# Designing a nanobody against a DUF4224 protein

The target, a DUF4224 domain-containing protein from Castellaniella (possibly one domain of it): MPETGILLTRAQLEELTGTKQPARMADWLEQRHWVYEPATRRGEIPRVSRQHFEARMSGKSNTPRRNGPRLDFLTAR

The starting nanobody: QVQLVESGGGLVQAGGSLRLSCAVSGRTSGIGGYGWFRQAPGKEREFVAGIQPVLGTTYVADSAKGRFTISRDNAKNSVYLQMDSLKPEDTALYYCAAKLKDNYGEYDSPSGYDYWGQGTQVTVSS

Predicted complex (target, then binder):
Amino acid sequence: MPETGILLTRAQLEELTGTKQPARMADWLEQRHWVYEPATRRGEIPRVSRQHFEARMSGKSNTPRRNGPRLDFLTAR
Amino acid sequence: QVQLVESGGGLVQAGGSLRLSCAVSGRTSGIGGYGWFRQAPGKEREFVAGIQPVLGTTYVADSAKGRFTISRDNAKNSVYLQMDSLKPEDTALYYCAAKLKDNYGEYDSPSGYDYWGQGTQVTVSS
Repeated sequence: MPETGILLTRAQLEELTGTKQPARMADWLEQRHWVYEPATRRGEIPRVSRQHFEARMSGKSNTPRRNGPRLDFLTAR
Repeated sequence: QVQLVESGGGLVQAGGSLRLSCAVSGRTSGIGGYGWFRQAPGKEREFVAGIQPVLGTTYVADSAKGRFTISRDNAKNSVYLQMDSLKPEDTALYYCAAKLKDNYGEYDSPSGYDYWGQGTQVTVSS
């Protein structure tokens, strides 16, 4: 699907992570367990899909909670 | 460290319109979402509309779809709820709320929000 290749822009990642430095963006995402694809070249931003971002921020992704119960129950909600 | 102050409530006749404002102050860099909720006497607080500031994605409760619009003015640090075609059942205390980026709670649940304003009353007469 072409829409699955739609990524957050640099400006959107800057707003999300609070930094303009790609390495610090990646650190921010890693520390918070975001799903992203690391940059393949220096100076490039990490790649975060719009779909994953929206799912995470909506709270409707059925991903494991930080201190929630068993993981496999989320799909039955 | 985040403060929300609602305004714009009041008395309006059915079919009328109101625009609610939510002034946001404090450390806003950590906020990952905003929402409007409402609570009528004897009822639980219910979701009305929400906005995700990074992408501008909006959500509207079924009861308000086509009538209410949420928007954000980044320059003014303000969130708005435009309410059109108001009905007596829209009468409630309306709350602005903010959720932190690290809050994985659902956008339509009060437990998914970290900061709350004091509310502004909307009364719709028939």

Numbering is sequential along each chain, with no antibody scheme. The site is mostly helical, mixing nonpolar side chains with charged ones. The binder's CDR2 loop meets target L8, Q12, E15, R50, F53 and E54, while CDR3 reaches target E15, L16, R32, R56, S58 and K60.

All structures and outcomes here are computed, not measured, and each effect comes from comparing how predicted interfaces score. Every step modifies the baseline, the best design so far, and is judged against it. Substitutions are always in the binder.

## 1. Q52L

Binder Q52, in CDR2, rests against target F53. With leucine there, predicted binding is improved, and Q52L enters the baseline. L52 now packs against target M57. A nonpolar side chain probably suits this phenylalanine and methionine patch better than an amide, which needs hydrogen-bond partners when buried.

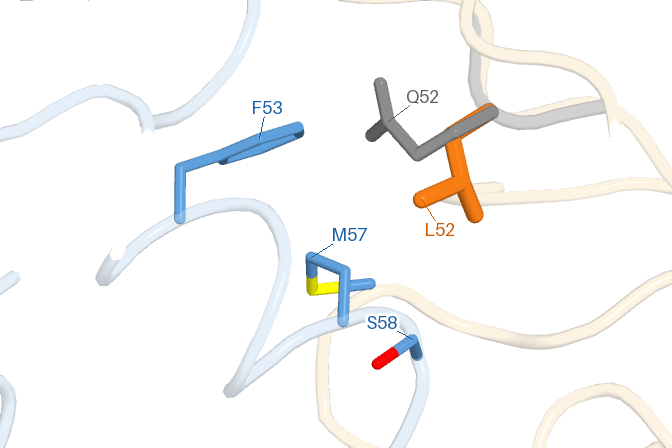
Q52L beside target F53, M57 and S58, with the old side chain gray, the new one orange and target residues blue. Throughout, dashed lines are the polar contacts of just the one model drawn; a bond that most other predictions lack is treated as absent in the text.

## 2. G32K

Binder G32, in CDR1, only grazes target M57. The lysine variant scores far below the baseline and is dropped. It has no reliable pose, so its contacts cannot be read. Glycine may leave room that a long, charged side chain would crowd.

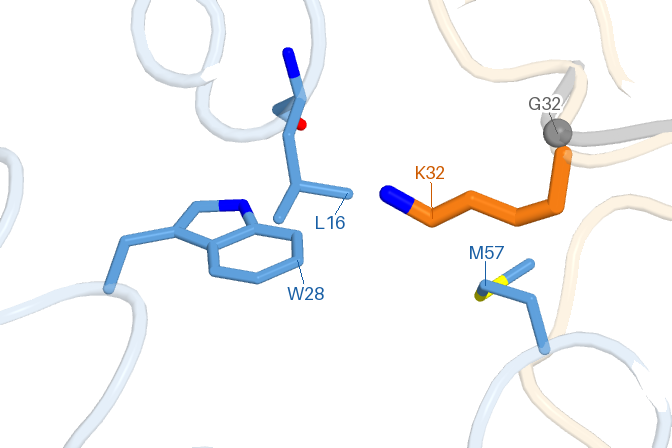
G32K overlaid on the baseline pose, near target L16, W28 and M57.

## 3. V54K, D102Y and Y104W

In CDR2, binder V54 packs against target Q12, E15, L16 and F53. In CDR3, D102 forms a salt bridge with target R32, and Y104 lies against target R56.

The modelled interface deteriorates sharply, and the trio is discarded. No dependable complex emerges. Placing a charge beside nonpolar residues and removing a salt bridge are both plausible costs, but the effects cannot be separated.

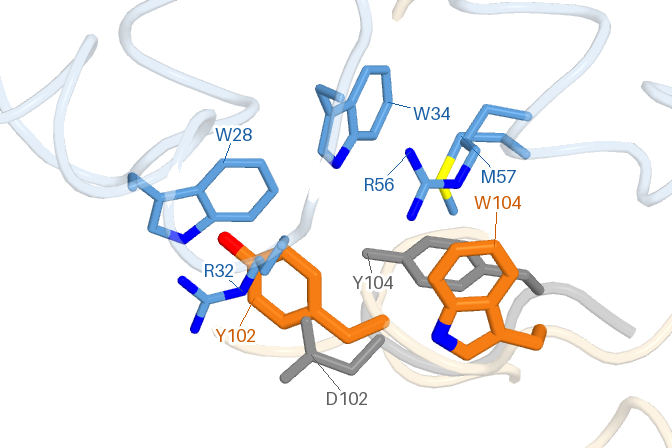
Y104W and D102Y overlaid on the baseline pose, near target W28, R32, W34, R56 and M57.

## 4. T57H, D102L and D108L

Binder T57, in CDR2, hydrogen-bonds to target E54 and packs against it. The CDR3 aspartates D102 and D108 pair with target R32 and K60, respectively.

Predicted affinity is much lower, so the baseline stands. The variant's placement is uncertain. Leucine cannot form either salt bridge, and histidine may not reproduce threonine's hydrogen bond; any of these changes could contribute.

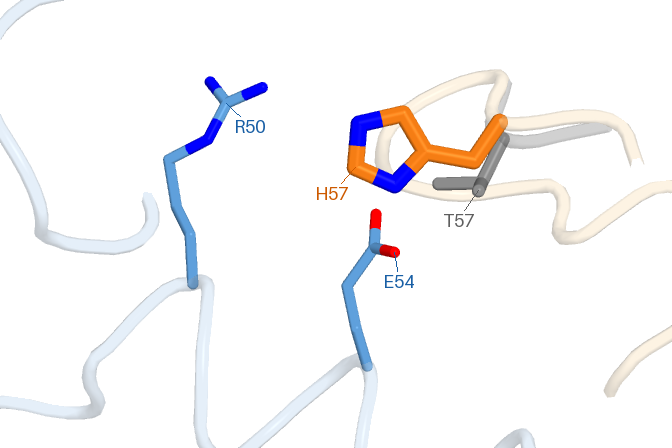
T57H overlaid on the baseline pose, beside target R50 and E54.

## 5. L55R

Binder L55, in CDR2, nestles among target Q12, R50, F53 and E54. Arginine is far inferior by the score and is not kept. The pose becomes unreliable. Although target E54 offers an opposite charge, R50 is also close, and the site probably favors leucine's compact hydrocarbon surface.

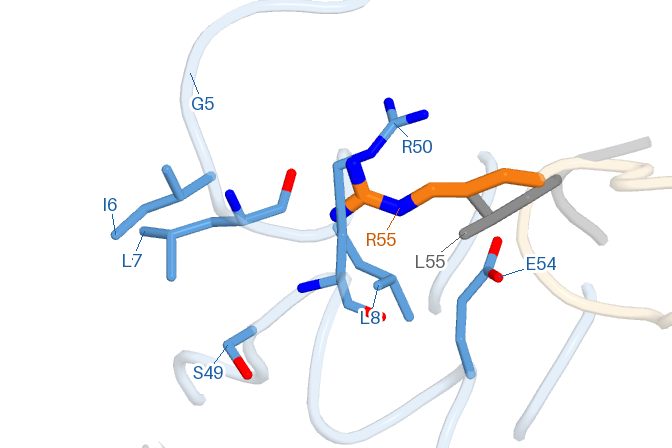
L55R overlaid on the baseline pose, with target L7, L8, R50 and E54 among its neighbors.

## 6. V54L, K99R and Y104F

Binder V54 contacts target Q12, E15, L16 and F53, and Y104 contacts target R56. K99, in CDR3, hydrogen-bonds to the backbone of target M57.

Predicted binding is essentially unchanged, and the baseline is retained. L54 keeps valine's partners except L16, R99 keeps the hydrogen bond, and F104 still meets R56. Elsewhere, binder K101 gains contact with target M57, while L55 loses target E54. These conservative substitutions seem to preserve the main chemistry, though small effects could cancel.

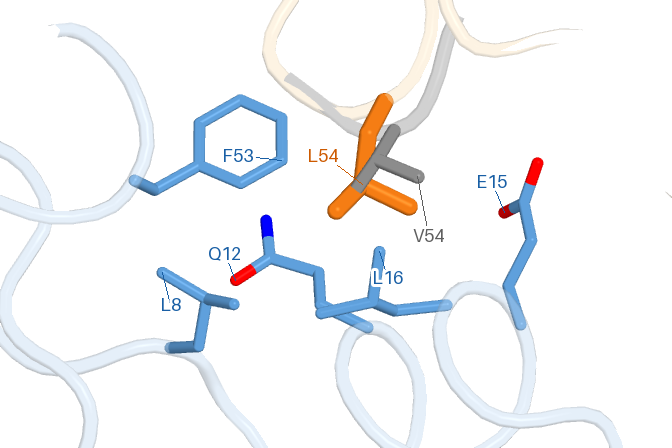
V54L among target L8, Q12, E15, L16 and F53.

## 7. Y59K

Binder Y59, in CDR2, makes only slight contact with target S58. Predicted binding is reduced with lysine, which is rejected. K59 sits near the like charge of target K60, and binder E106 loses its packing and salt bridge with that residue. Binder T57 stops packing against target E54, although K99 gains contact with target M57. Repulsion may contribute, as may loss of the ring.

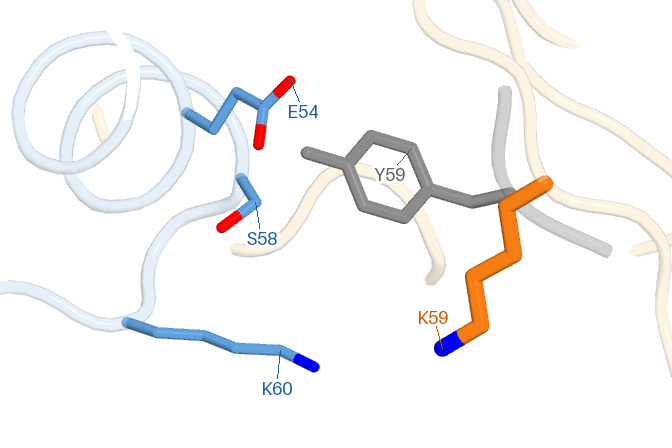
Y59K near target E54, S58 and K60.

## 8. Y59T

The same tyrosine, at the edge of target S58, now becomes a small, uncharged threonine. This variant scores below the baseline, so tyrosine stays. T59 has no consistent target contact, and binder T57 again loses its packing against target E54. Repulsion cannot explain both results at this position; more likely, the ring helps support the neighboring interface.

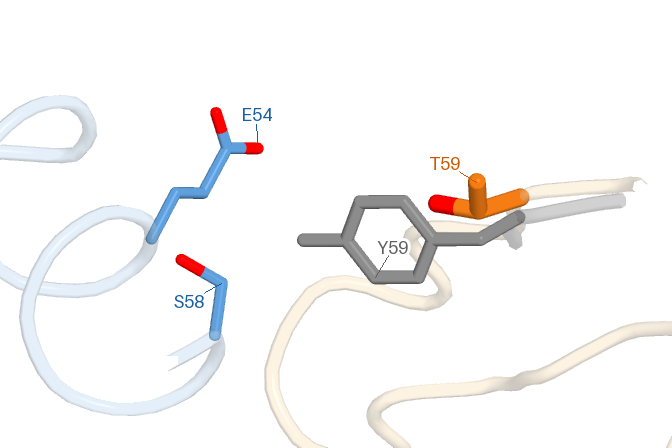
Y59T near target E54 and S58.

## 9. Y104I

Binder Y104 lays its aromatic side chain against target R56. With isoleucine, the score is about level with the baseline's, and the substitution is not adopted. I104 only brushes target R56 and G59. An aromatic ring against arginine can be favorable, but this one apparently adds little.

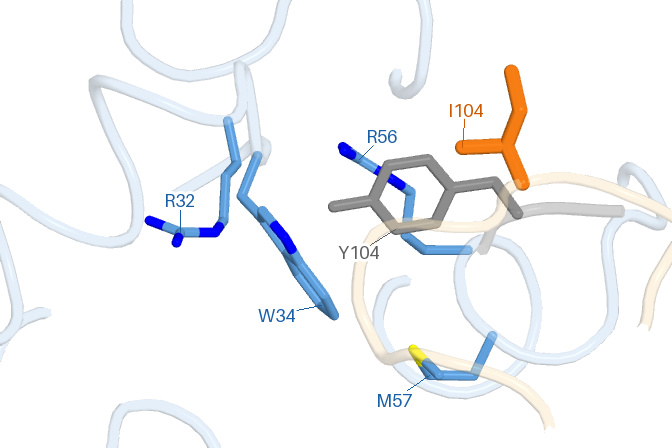
Y104I near target R32, W34, R56 and M57.

## 10. Y104P

Proline replaces the same tyrosine beside target R56, also restricting the CDR3 backbone. Predicted affinity is about the same, leaving the baseline in place. P104 just reaches target G59, and binder K101 picks up contact with target M57. Position 104 appears permissive, which makes Y104W a less likely cause of the drop in step 3.

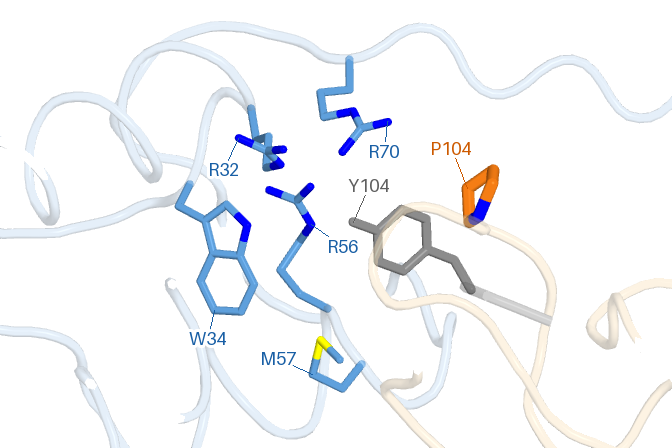
Y104P with target R32, W34, R56, M57 and R70.

## 11. L55K

Binder L55, packed against target Q12, R50, F53 and E54, becomes lysine. Predicted binding is greatly reduced, and leucine remains. No trustworthy pose is found. Together with the arginine result, this suggests that the site poorly accommodates a long, positively charged side chain.

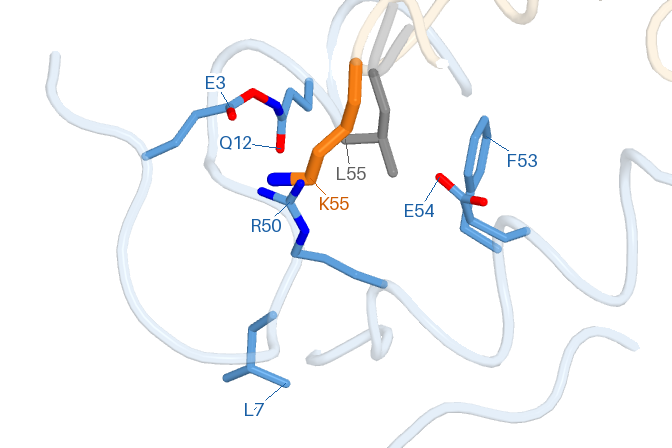
L55K overlaid on the baseline pose, with target Q12, R50, F53 and E54 among its neighbors.

## 12. G105K

Binder G105, in CDR3, lightly touches target M57, S58 and G59. The lysine variant is superior by the score and becomes the baseline. K105 makes the same faint contacts, while binder E106 loses its salt bridge with target K60. The contacts do not explain the gain, though that salt bridge appears dispensable.

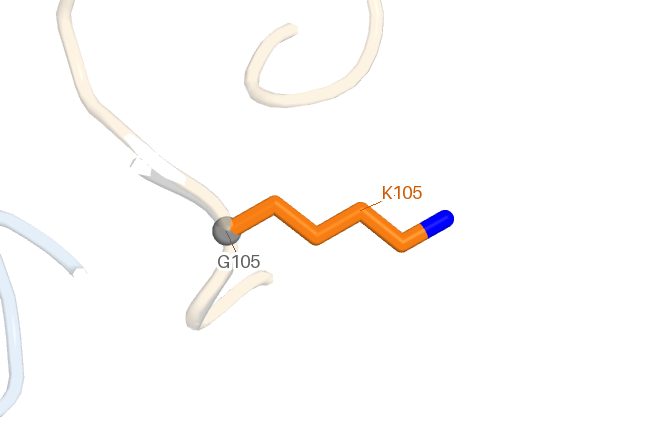
G105K, with no target residue close enough to be drawn.

## 13. V54N

Binder V54 fits against target Q12, E15, L16 and F53. Asparagine is similar in size but polar. The modelled interface deteriorates greatly, and valine is kept. The variant has no well-defined pose. Since leucine was tolerated in step 6, a likely problem is burying an amide against target L16 and F53.

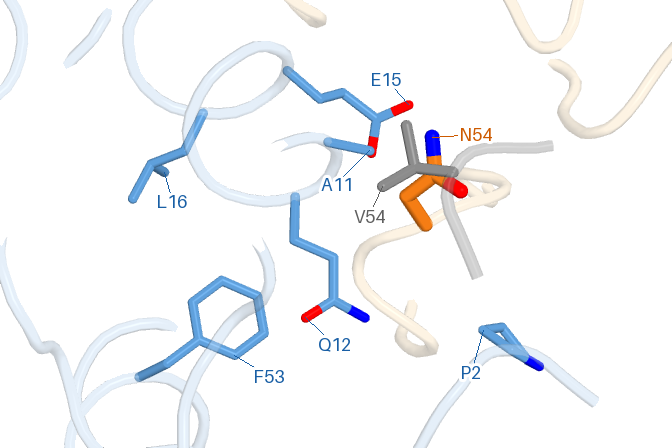
V54N with nearby target residues including Q12, E15, L16 and F53.

## 14. K99P

In the current baseline, binder K99 packs against target M57. Proline scores far lower and is set aside. The complex is too uncertain to assign contacts. Proline lacks the reach shared by lysine and the arginine tolerated earlier, and it may also distort the base of CDR3.

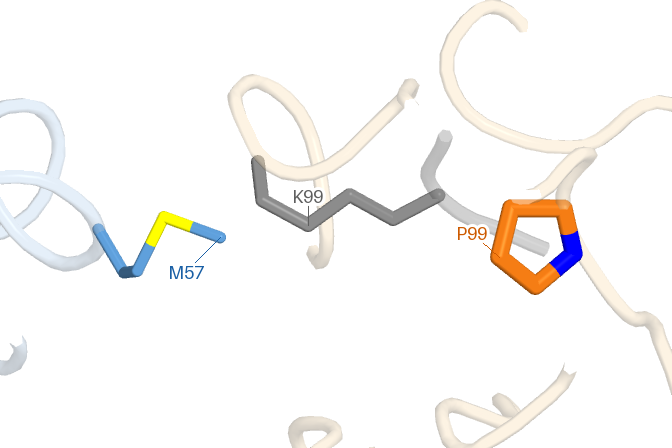
K99P near target M57.

## 15. Y107P

Binder Y107, in CDR3, packs against target S58 and K60, and its backbone hydrogen-bonds to that of S58. Predicted affinity is lower with proline, so the baseline holds. P107 still touches S58, but the hydrogen bond is gone. Target K60 also loses its packing with binder residues 106 and 107 and its salt bridge with D108. Proline has no amide hydrogen and limits backbone geometry, which probably disturbs this whole stretch.

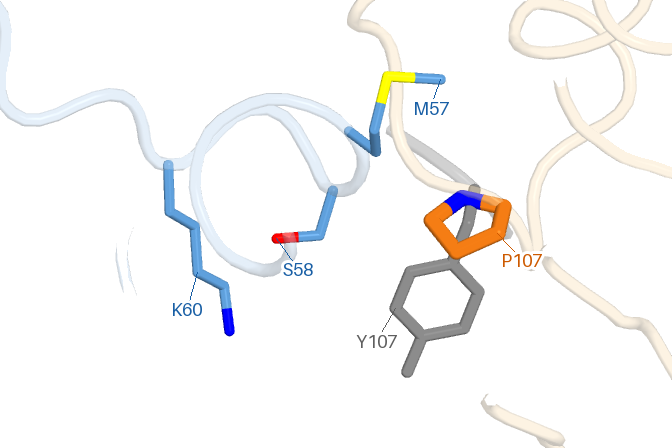
Y107P beside target M57, S58 and K60.

## 16. L55F, K99D and L100F

Binder L55 now contacts target L8 as well as Q12, R50, F53 and E54. In CDR3, K99 packs against target M57, which L100 only skims.

The combination is far inferior by the score and goes no further. It yields no credible pose. Either phenylalanine might crowd its surroundings, and aspartate both shortens residue 99 and reverses its charge, but none is tested alone.

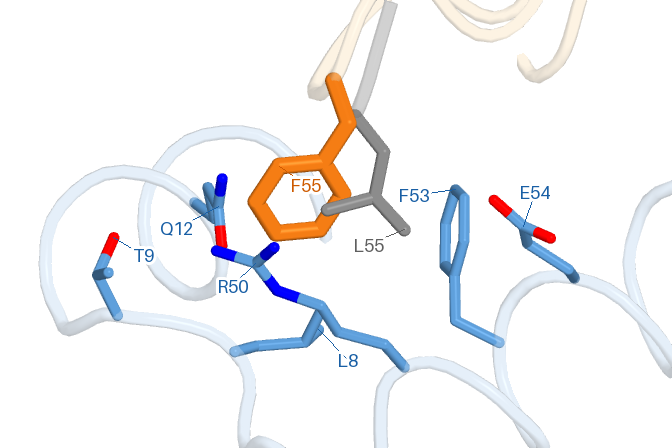
L55F overlaid on the baseline pose, among target L8, T9, Q12, R50, F53 and E54.

## 17. V54P

Binder V54, against target Q12, E15, L16 and F53, becomes another small, nonpolar residue. Predicted binding is sharply reduced, and proline is not carried forward. P54 keeps all of valine's partners, and only the packing of binder L55 against target E54 is lost. That loss was also seen in step 6 without a penalty, so contacts alone do not account for this result. A second proline directly after binder P53 may strain CDR2.

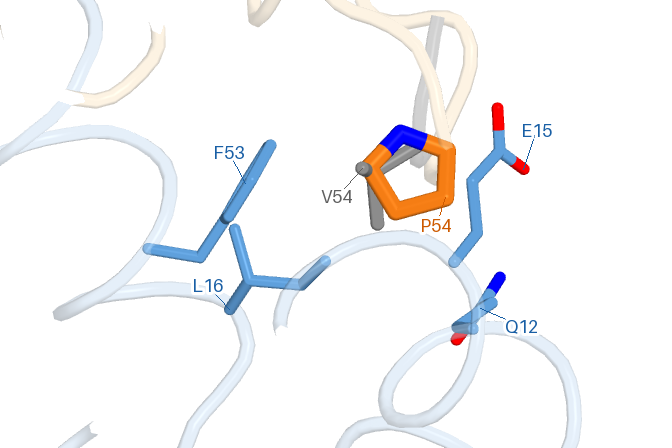
V54P against target Q12, E15, L16 and F53.

## 18. L100T, Y107I and D108E

All three positions lie in CDR3. Binder L100 grazes target M57. Y107 packs against target S58 and K60 and shares a backbone hydrogen bond with S58, while D108 forms a salt bridge with K60.

The modelled interface improves, and all three substitutions join the baseline. T100 remains peripheral. I107 gives up K60 but keeps both interactions with S58, and E108 adds packing against K60 to its salt bridge. Binder Y59 now packs against target S58, K99 hydrogen-bonds to the backbone of target M57, and E106 shifts from target K60 to G59.

Glutamate's extra reach may help, but no single substitution can take the credit. The contrast with Y107P suggests that the backbone at 107 matters more than the ring.

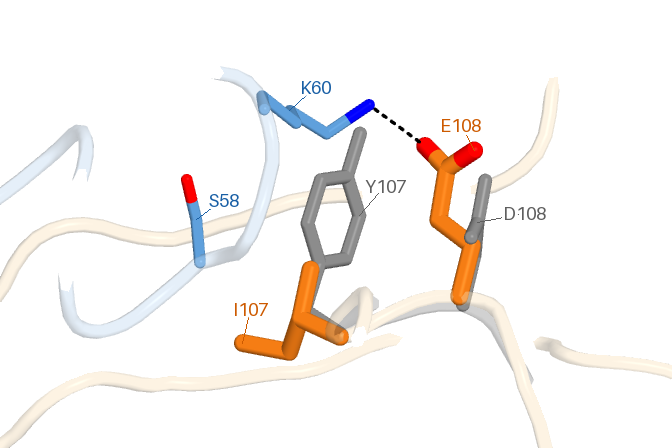
Y107I and D108E beside target S58 and K60.

## 19. G32F, K101R and D102G

Binder G32 lies at the fringe of target M57. K101, in CDR3, hydrogen-bonds to the backbone of target E15 and L16 and packs against target L16 and W28. D102 pairs with target R32.

This variant scores far below the baseline and is discarded. Its pose is unresolved. Phenylalanine may crowd the glycine's space, arginine may fit lysine's site poorly, and glycine cannot make the salt bridge. Their shares of the loss are unknown.

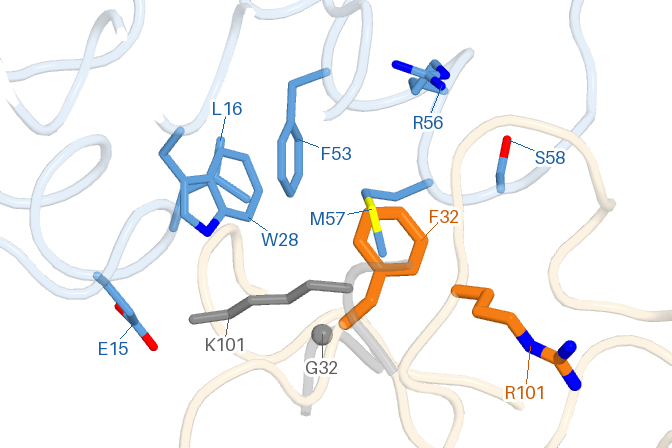
K101R and G32F overlaid on the baseline pose, near target residues including E15, L16, W28 and M57.

## The final design

The best design comes from step 18 and carries Q52L, L100T, G105K, Y107I and D108E. It scores far above the starting nanobody, and its interface is predicted with confidence.

Its sequence: QVQLVESGGGLVQAGGSLRLSCAVSGRTSGIGGYGWFRQAPGKEREFVAGILPVLGTTYVADSAKGRFTISRDNAKNSVYLQMDSLKPEDTALYYCAAKTKDNYKEIESPSGYDYWGQGTQVTVSS

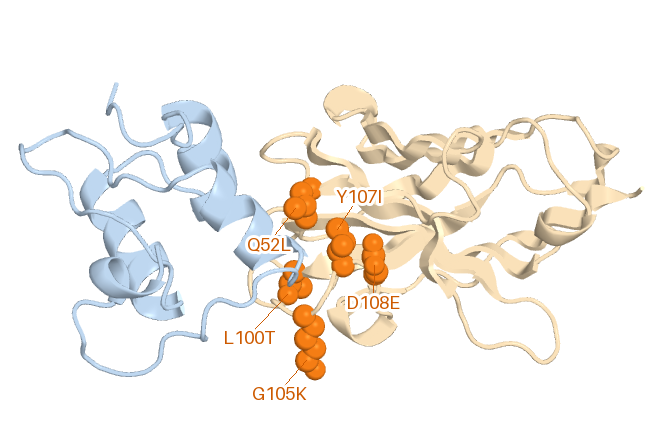
The final complex, with the target pale blue, the binder pale orange and side chains that differ from the start as orange spheres.

## What this target wants from a binder

The predictions favor aliphatic side chains in CDR2. Binder L52 covers target F53 and M57, V54 meets target Q12, E15, L16 and F53, and L55 fits among target L8, Q12, R50, F53 and E54. Beside them, T57 hydrogen-bonds to target E54, and tyrosine is preferred at 59, against target S58 and K60.

In CDR3, the favored design uses long, basic side chains at 99 and 101 to reach the target backbone at M57 and at E15 and L16. Acidic residues at 102 and 108 pair with target R32 and K60, although neither position was changed alone. Position 107 appears to need a backbone that can hydrogen-bond to target S58. Lysine is favored over glycine at 105 for unclear reasons, while 104 accepts varied side chains, even though its tyrosine contacts target W34, R56 and M57 in the final model.

The predictions argue against asparagine at binder position 54, positive charge at 55, lysine or threonine at 59, and proline at 54, 99 or 107. Glycine is the safest choice at 32, since both variants with a large residue there score far lower.